The target is phosphoribosyl-AMP cyclohydrolase from the TACK group.

Target sequence: MRLSRSEAERIADKVNFEKLDGLVPVIVQDESTGAVLMQAFMNREALILTLETGLMHYWSRTRRRIWLKGESSKHYSLLRNAILDCDNDAILFKVRQIGPCCHTGKYSCFHKPIL

Starting minibinder sequence: GHHYTKEEKKELEQYKENVEFVFEAWKDNPDYFTKEFRKDLGEALYEQAKNQFNLSEEDLEELGEIIKDAVENPEDKEKNVKKLRKFIDKLIAR

The predicted pose of the binder on its target:
Amino acid sequence: MRLSRSEAERIADKVNFEKLDGLVPVIVQDESTGAVLMQAFMNREALILTLETGLMHYWSRTRRRIWLKGESSKHYSLLRNAILDCDNDAILFKVRQIGPCCHTGKYSCFHKPIL
Amino acid sequence: GHHYTKEEKKELEQYKENVEFVFEAWKDNPDYFTKEFRKDLGEALYEQAKNQFNLSEEDLEELGEIIKDAVENPEDKEKNVKKLRKFIDKLIAR
């Protein structure tokens, strides 16, 4: 789904970005399989770009910039739904994933069991 | 052609929805979706189908032309979506 800039800004106003230096953690789940694909962070503008375009954008803490999921790998994530957590400081996204989600080539970034 | 299972047909319906979503986005946000970006995203959609659906060479060529036309003519969304739907529905019907 894609929103106008003003609608995206109104949604972004509901999110508490204060805890993590302007960021919120996001969990990304494949809508079709239910699998958790990755965890990342968004600032306010990454959230607004995601809502406006329908493509997932994140904030890179190491590079200090917004990045489009798939800009290098071409494995884009298409926005289907976004659910704010009970404290308004984390977001669950449901997506349709194009190709493997992880930069390792695996479907999910959660592919290394510890138990 | 190849006969698809019920689950593969469900996956084809989901793929159809993915491509329609992208074609709609290209028309709705033409400044964001430059021609170069539409080409990259179109290639991603083509590769998704190639890797997932065991398409014949003939069907891959047809899909490639549908996507290429949409990349070149994003304003023709209704035409682009109609061609895609017809192509996918043909595959499902086999």

All structures and binding outcomes here are computed predictions, not measurements.

## Trial 1: Asp28

Would changing the binder's aspartate 28 to glutamate loosen its grip?

Result: No, the predicted grip stays about the same. Both acids form a salt bridge with target Arg2, so the extra length seems to add nothing. Asp28 stays.

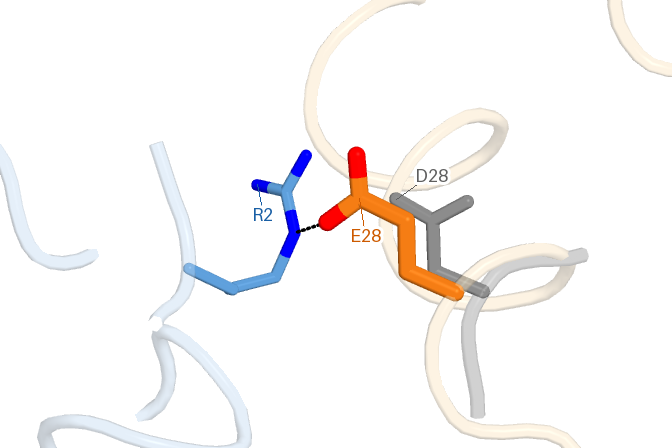
Aspartate 28 (old side chain, gray) to glutamate (new, orange), with target Arg2 (blue). Dashes in these pictures mark polar contacts in a single prediction; a bond that most other predictions lack is treated as absent in the text.

## Trial 2: Ala25

Is alanine 25 to aspartate positive, negative or neutral for affinity?

Result: Strongly negative, by prediction. Ala25 rests against target Arg2, whereas the variant finds no reliable binding position. Even with arginine nearby, a larger, charged group may not fit here.

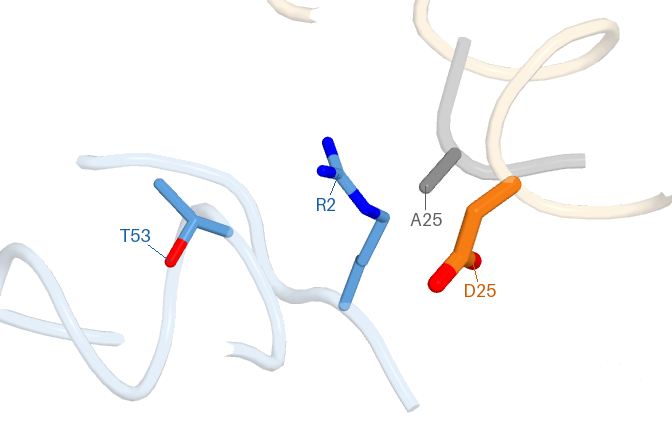
Alanine 25 to aspartate, with target Arg2 and Thr53.

## Trial 3: Tyr32

Does tyrosine 32 to leucine favour or disfavour binding?

Result: It strongly disfavours predicted binding. This loop tyrosine lies against target Thr53 and His57 and hydrogen-bonds to the histidine. The variant cannot be placed confidently, perhaps because leucine lacks both ring and hydroxyl.

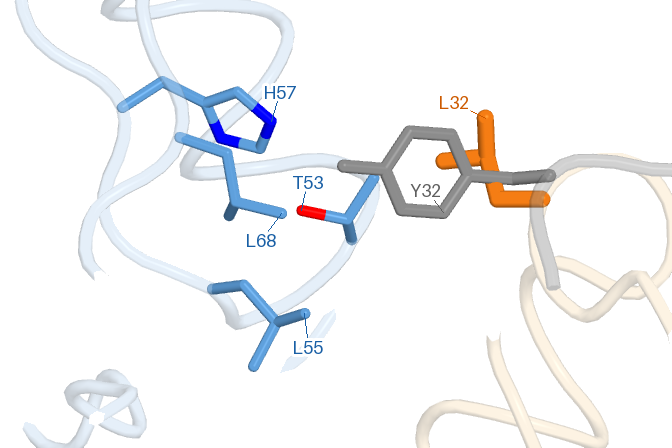
Tyrosine 32 to leucine, overlaid on the earlier design's pose, with target Thr53 and His57.

## Trial 4: Phe21

True or false: phenylalanine 21 to asparagine weakens binding?

Result: True, predicted binding is far weaker. From the binder's first helix, Phe21 nestles among target Met1, Arg2, Gly54 and Leu78. Small, polar asparagine probably cannot fill that space, and no convincing complex emerges.

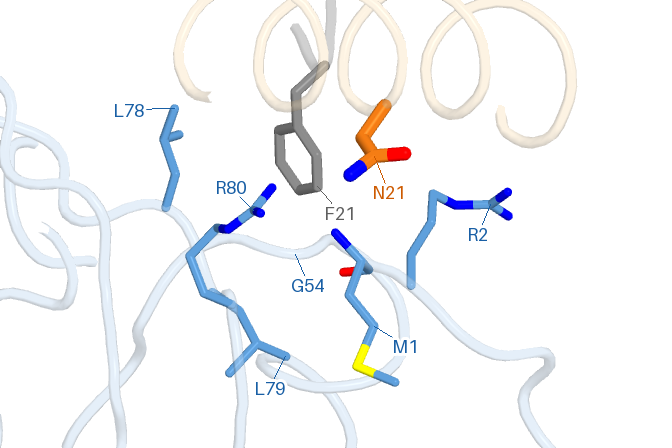
Phenylalanine 21 to asparagine, with target Met1, Arg2, Gly54 and Leu78.

## Trial 5: Glu17

What does glutamate 17 to isoleucine do to affinity?

Result: It lowers predicted affinity. Glu17 forms a salt bridge with target Arg96. Uncharged isoleucine cannot do that, and only grazes target Arg80.

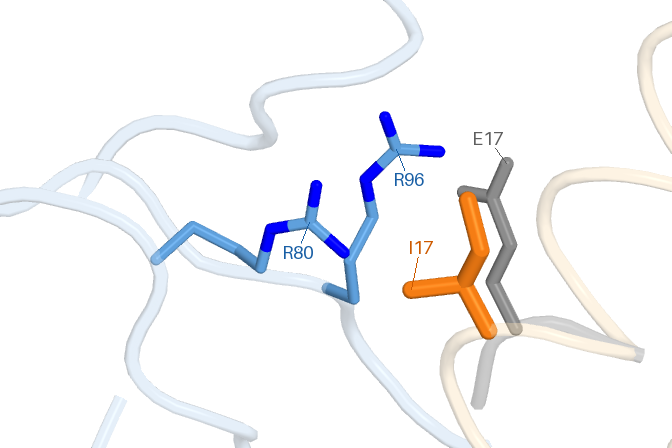
Glutamate 17 to isoleucine, with target Arg80 and Arg96.

## Trial 6: Ala25

Does the alanine 25 to glycine variant bind worse than the best design so far?

Result: No, it is predicted to bind better, and the replacement is carried forward. Glycine only brushes target Arg2, where alanine packed, while binder Asn18 gains contact with target Arg96. Removing the methyl group may let the helix settle more favourably, which would also fit aspartate's poor showing.

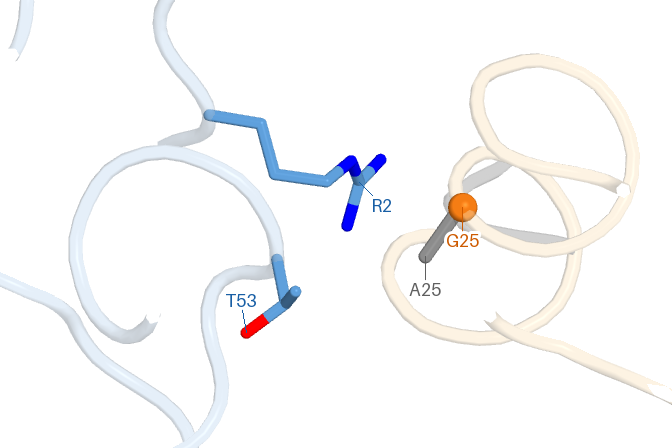
Alanine 25 to glycine, with target Arg2 and Thr53.

## Trial 7: Glu17

Would changing glutamate 17 to leucine cost the binder some grip?

Result: Yes, its modelled grip loosens. Leucine loses the salt bridge to target Arg96 and finds no lasting partner. Binder Gln14 gains a hydrogen bond to that arginine, apparently too little to replace the charge pair.

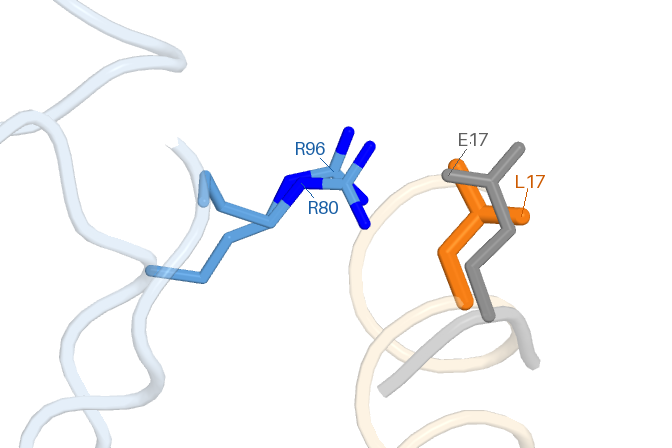
Glutamate 17 to leucine, with target Arg80 and Arg96.

## Trial 8: Asn18

Would you rate asparagine 18 to aspartate as positive, negative or neutral?

Result: About neutral for predicted affinity, so Asn18 stays. Both residues touch target Leu78 and Arg96, and aspartate trades a hydrogen bond to Arg96 for salt bridges with target Arg80 and Arg96. Binder Glu17 loses its own bridge to Arg96, however, which may cancel the gain.

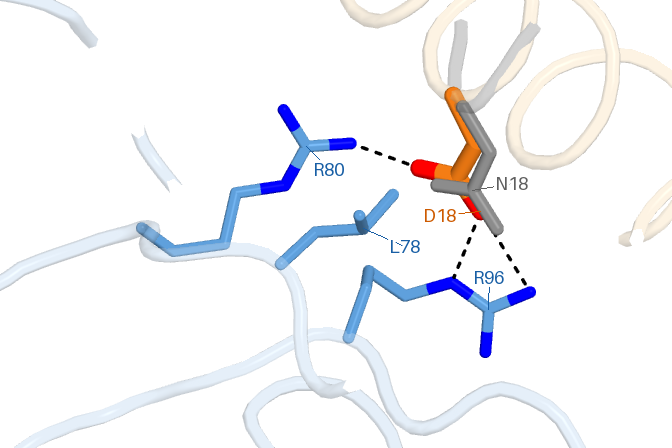
Asparagine 18 to aspartate, with target Leu78, Arg80 and Arg96.

## Trial 9: Phe21

Does phenylalanine 21 to tryptophan help or hinder binding?

Result: It greatly hinders predicted binding. Tryptophan still meets target Met1, Arg2, Gly54 and Leu78 and keeps a backbone hydrogen bond to Arg2. The contacts do not explain the loss, though the larger ring may fit awkwardly.

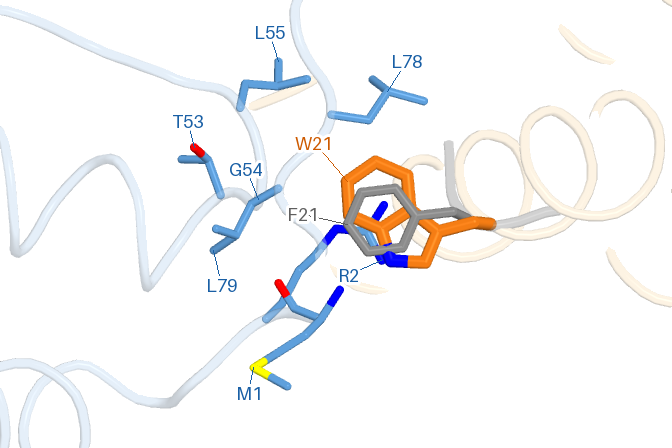
Phenylalanine 21 to tryptophan, with target Met1, Arg2, Gly54 and Leu78.

## Trial 10: Phe21

True or false: phenylalanine 21 to methionine makes a weaker binder?

Result: True, computed binding is much weaker. Methionine keeps target Leu78 and reaches Arg80 but gives up Met1, Arg2 and Gly54, while binder Asn18 loses its packing against target Arg96. Hydrophobicity alone seems insufficient without phenylalanine's shape.

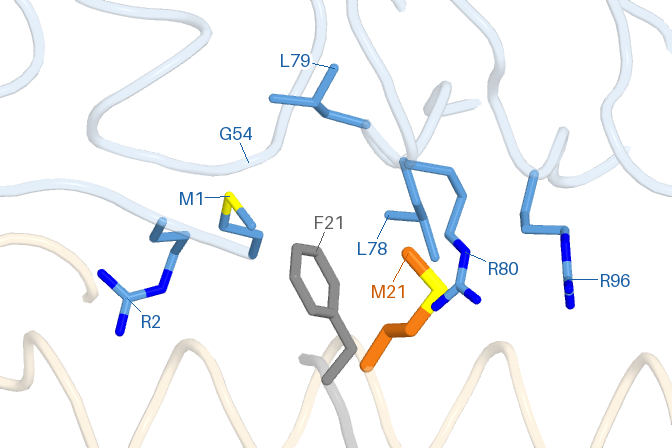
Phenylalanine 21 to methionine, with target Met1, Arg2, Gly54, Leu78 and Arg80.

## Trial 11: Val22

How does valine 22 to tryptophan affect affinity?

Result: Predicted affinity falls sharply. Val22 sits against target Leu78, but the variant has no dependable bound arrangement. Tryptophan is probably too bulky for the gap.

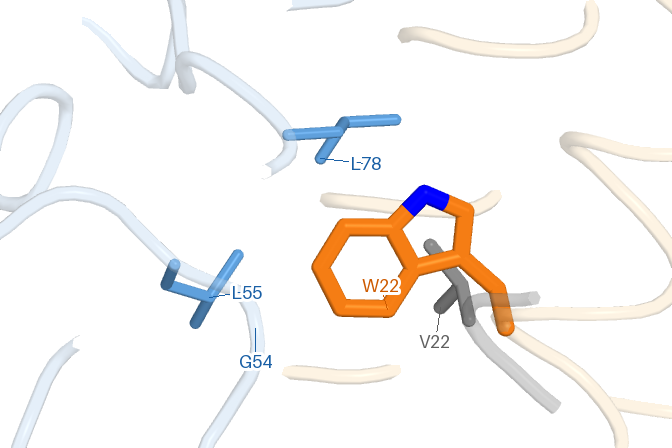
Valine 22 to tryptophan, with target Gly54, Leu55 and Leu78.

## Trial 12: Phe37

Is the phenylalanine 37 to leucine variant worse at binding than the best design so far?

Result: No, it is predicted to be better, and Leu37 is kept alongside Gly25. From the binder's second helix, Phe37 touches target Leu55, Leu68 and Tyr76. Leucine retains only Tyr76, but binder Leu41 now reaches target Leu55. The smaller side chain may let its neighbour pack closer.

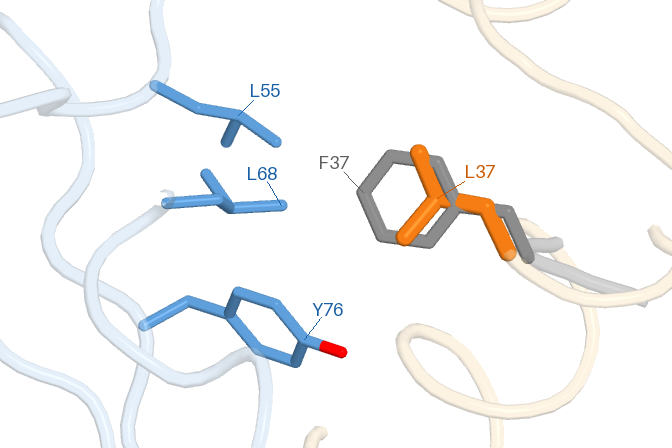
Phenylalanine 37 to leucine, with target Leu55, Leu68 and Tyr76.

## Trial 13: Asp28

Would the binder lose grip on changing aspartate 28 to histidine?

Result: No, the expected grip hardly shifts, and Asp28 stays. By now the aspartate only skims target Arg2, so there seems little to lose. Histidine makes no persistent contact, while binder Leu37 picks up target Leu68.

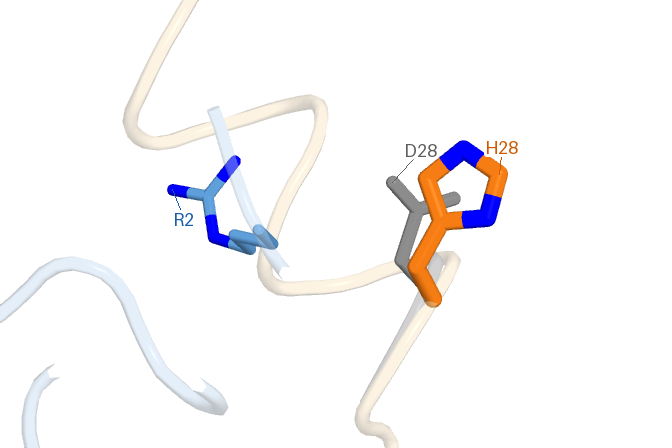
Aspartate 28 to histidine, with target Arg2.

## Trial 14: Val22

Is valine 22 to glycine positive, negative or neutral for affinity?

Result: Negative, by prediction. Without a side chain, the contact with target Leu78 disappears. Since tryptophan also fares badly, this position appears to need a modestly sized hydrophobic group.

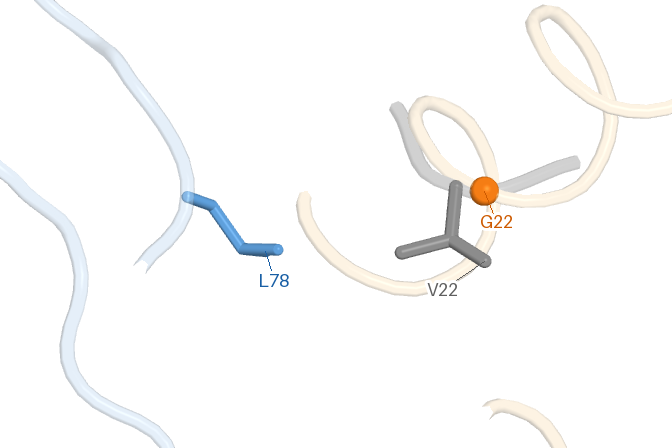
Valine 22 to glycine, with target Leu78.

## Trial 15: Gln48

Does glutamine 48 to leucine favour or disfavour binding?

Result: It heavily disfavours modelled binding. Gln48, on the second helix, leans on target Ile98, while leucine holds no stable contact. Matching a hydrophobic partner apparently counts for little if the side chain does not sit against it.

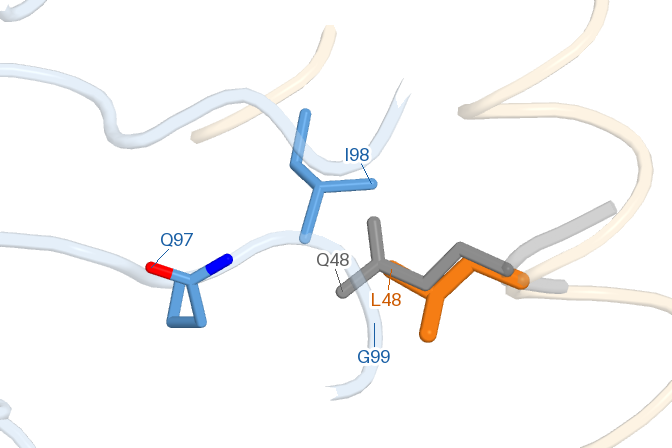
Glutamine 48 to leucine, with target Gln97, Ile98 and Gly99.

## Trial 16: Gln48

True or false: glutamine 48 to isoleucine weakens binding?

Result: True, predicted binding weakens. Isoleucine preserves the contact with target Ile98, and binder Leu37 gains target Leu68, so the contacts leave the decline unexplained. Both replacements at position 48 lack glutamine's reach and polar tip, either of which may matter.

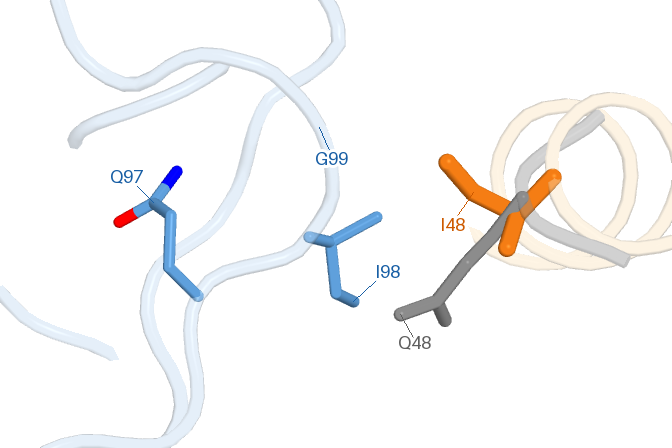
Glutamine 48 to isoleucine, with target Gln97, Ile98 and Gly99.

## Trial 17: Leu37

What does leucine 37 to serine do to affinity?

Result: It lowers computed affinity. Small, polar serine loses leucine's hold on target Tyr76. This position seems to benefit from less bulk than phenylalanine only while enough hydrophobic surface remains to meet the tyrosine.

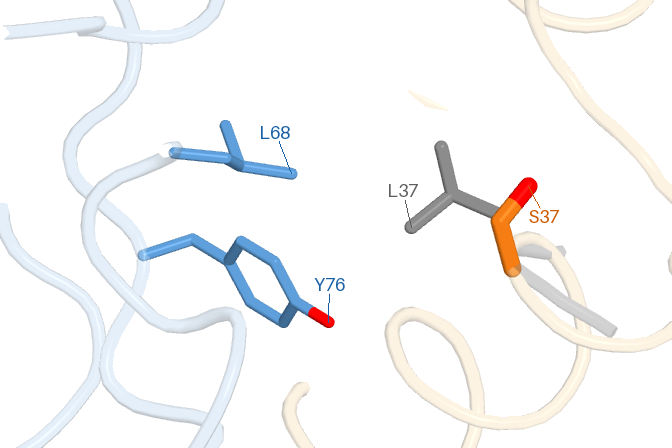
Leucine 37 to serine, with target Leu68 and Tyr76.

## Trial 18: Asn29

Does the asparagine 29 to aspartate variant bind worse than the best design so far?

Result: Yes, it is predicted to be worse. This loop position exchanges a faint contact with target Glu52 for one with Thr53. That explains little, though Glu52 may repel the new negative charge.

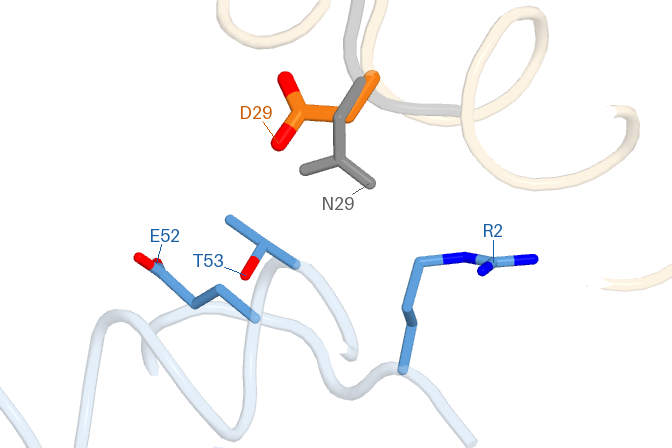
Asparagine 29 to aspartate, with target Arg2, Glu52 and Thr53.

## Trial 19: Asn18

Would changing asparagine 18 to serine loosen the binder's grip?

Result: No, the predicted grip is comparable, and Asn18 stays. Asparagine packs against target Leu78 and Arg96, which serine scarcely reaches, suggesting that this packing contributes little.

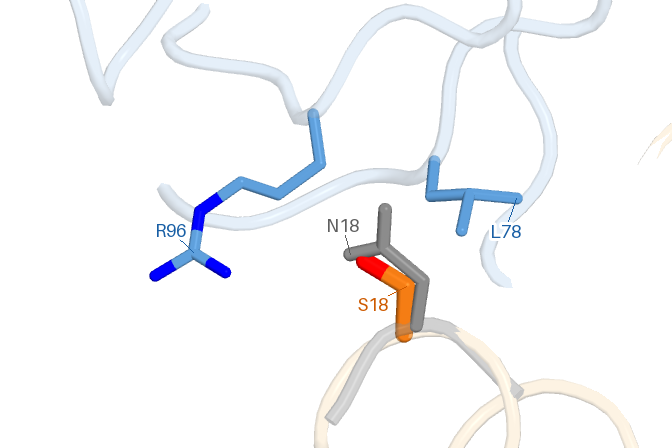
Asparagine 18 to serine, with target Leu78 and Arg96.

## What this target wants

The best design overall combines alanine 25 to glycine with phenylalanine 37 to leucine. It is predicted to bind better than the starting design, with a confidently modelled interface.

Final sequence: GHHYTKEEKKELEQYKENVEFVFEGWKDNPDYFTKELRKDLGEALYEQAKNQFNLSEEDLEELGEIIKDAVENPEDKEKNVKKLRKFIDKLIAR

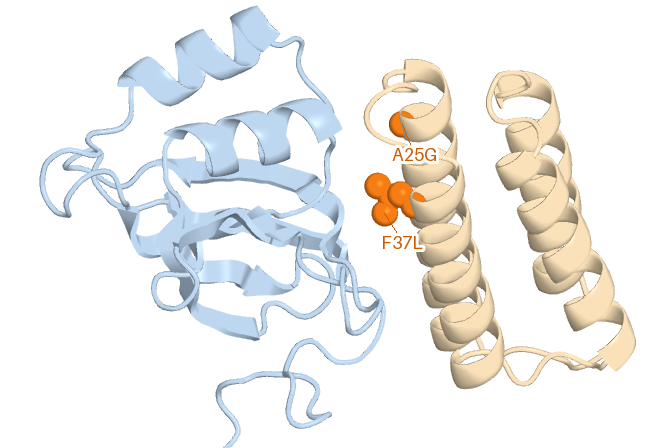
The final complex, with the target pale blue, the binder pale orange and the changes from the start as orange spheres.

On the binder's first helix, the predictions favour phenylalanine at 21, against target Met1, Arg2, Gly54 and Leu78, and a compact hydrophobic residue such as valine at 22. They also favour an acid at 17 to pair with target Arg96, and glycine at 25 beside target Arg2. Binder positions 18 and 28 tolerate the replacements tried.

In the loop, they favour tyrosine at 32, hydrogen-bonded to target His57. On the second helix, they prefer leucine at 37 against target Tyr76 and glutamine at 48 against target Ile98.

Other binder residues make contacts whose importance is untested. Phe33, Leu41 and Ala44 between them cover target Thr53, Leu55, Lys74 and Tyr76, and binder Gln14 touches target Arg96. Binder Glu24 and Asp40 form salt bridges with target Arg2 and Lys74, respectively.

The predictions argue against reshaping the binder's aromatic residues at 21 and 32, placing leucine or isoleucine at 17 or 48, adding aspartate at 25 or 29, going to either extreme of size at 22, or shrinking 37 to serine.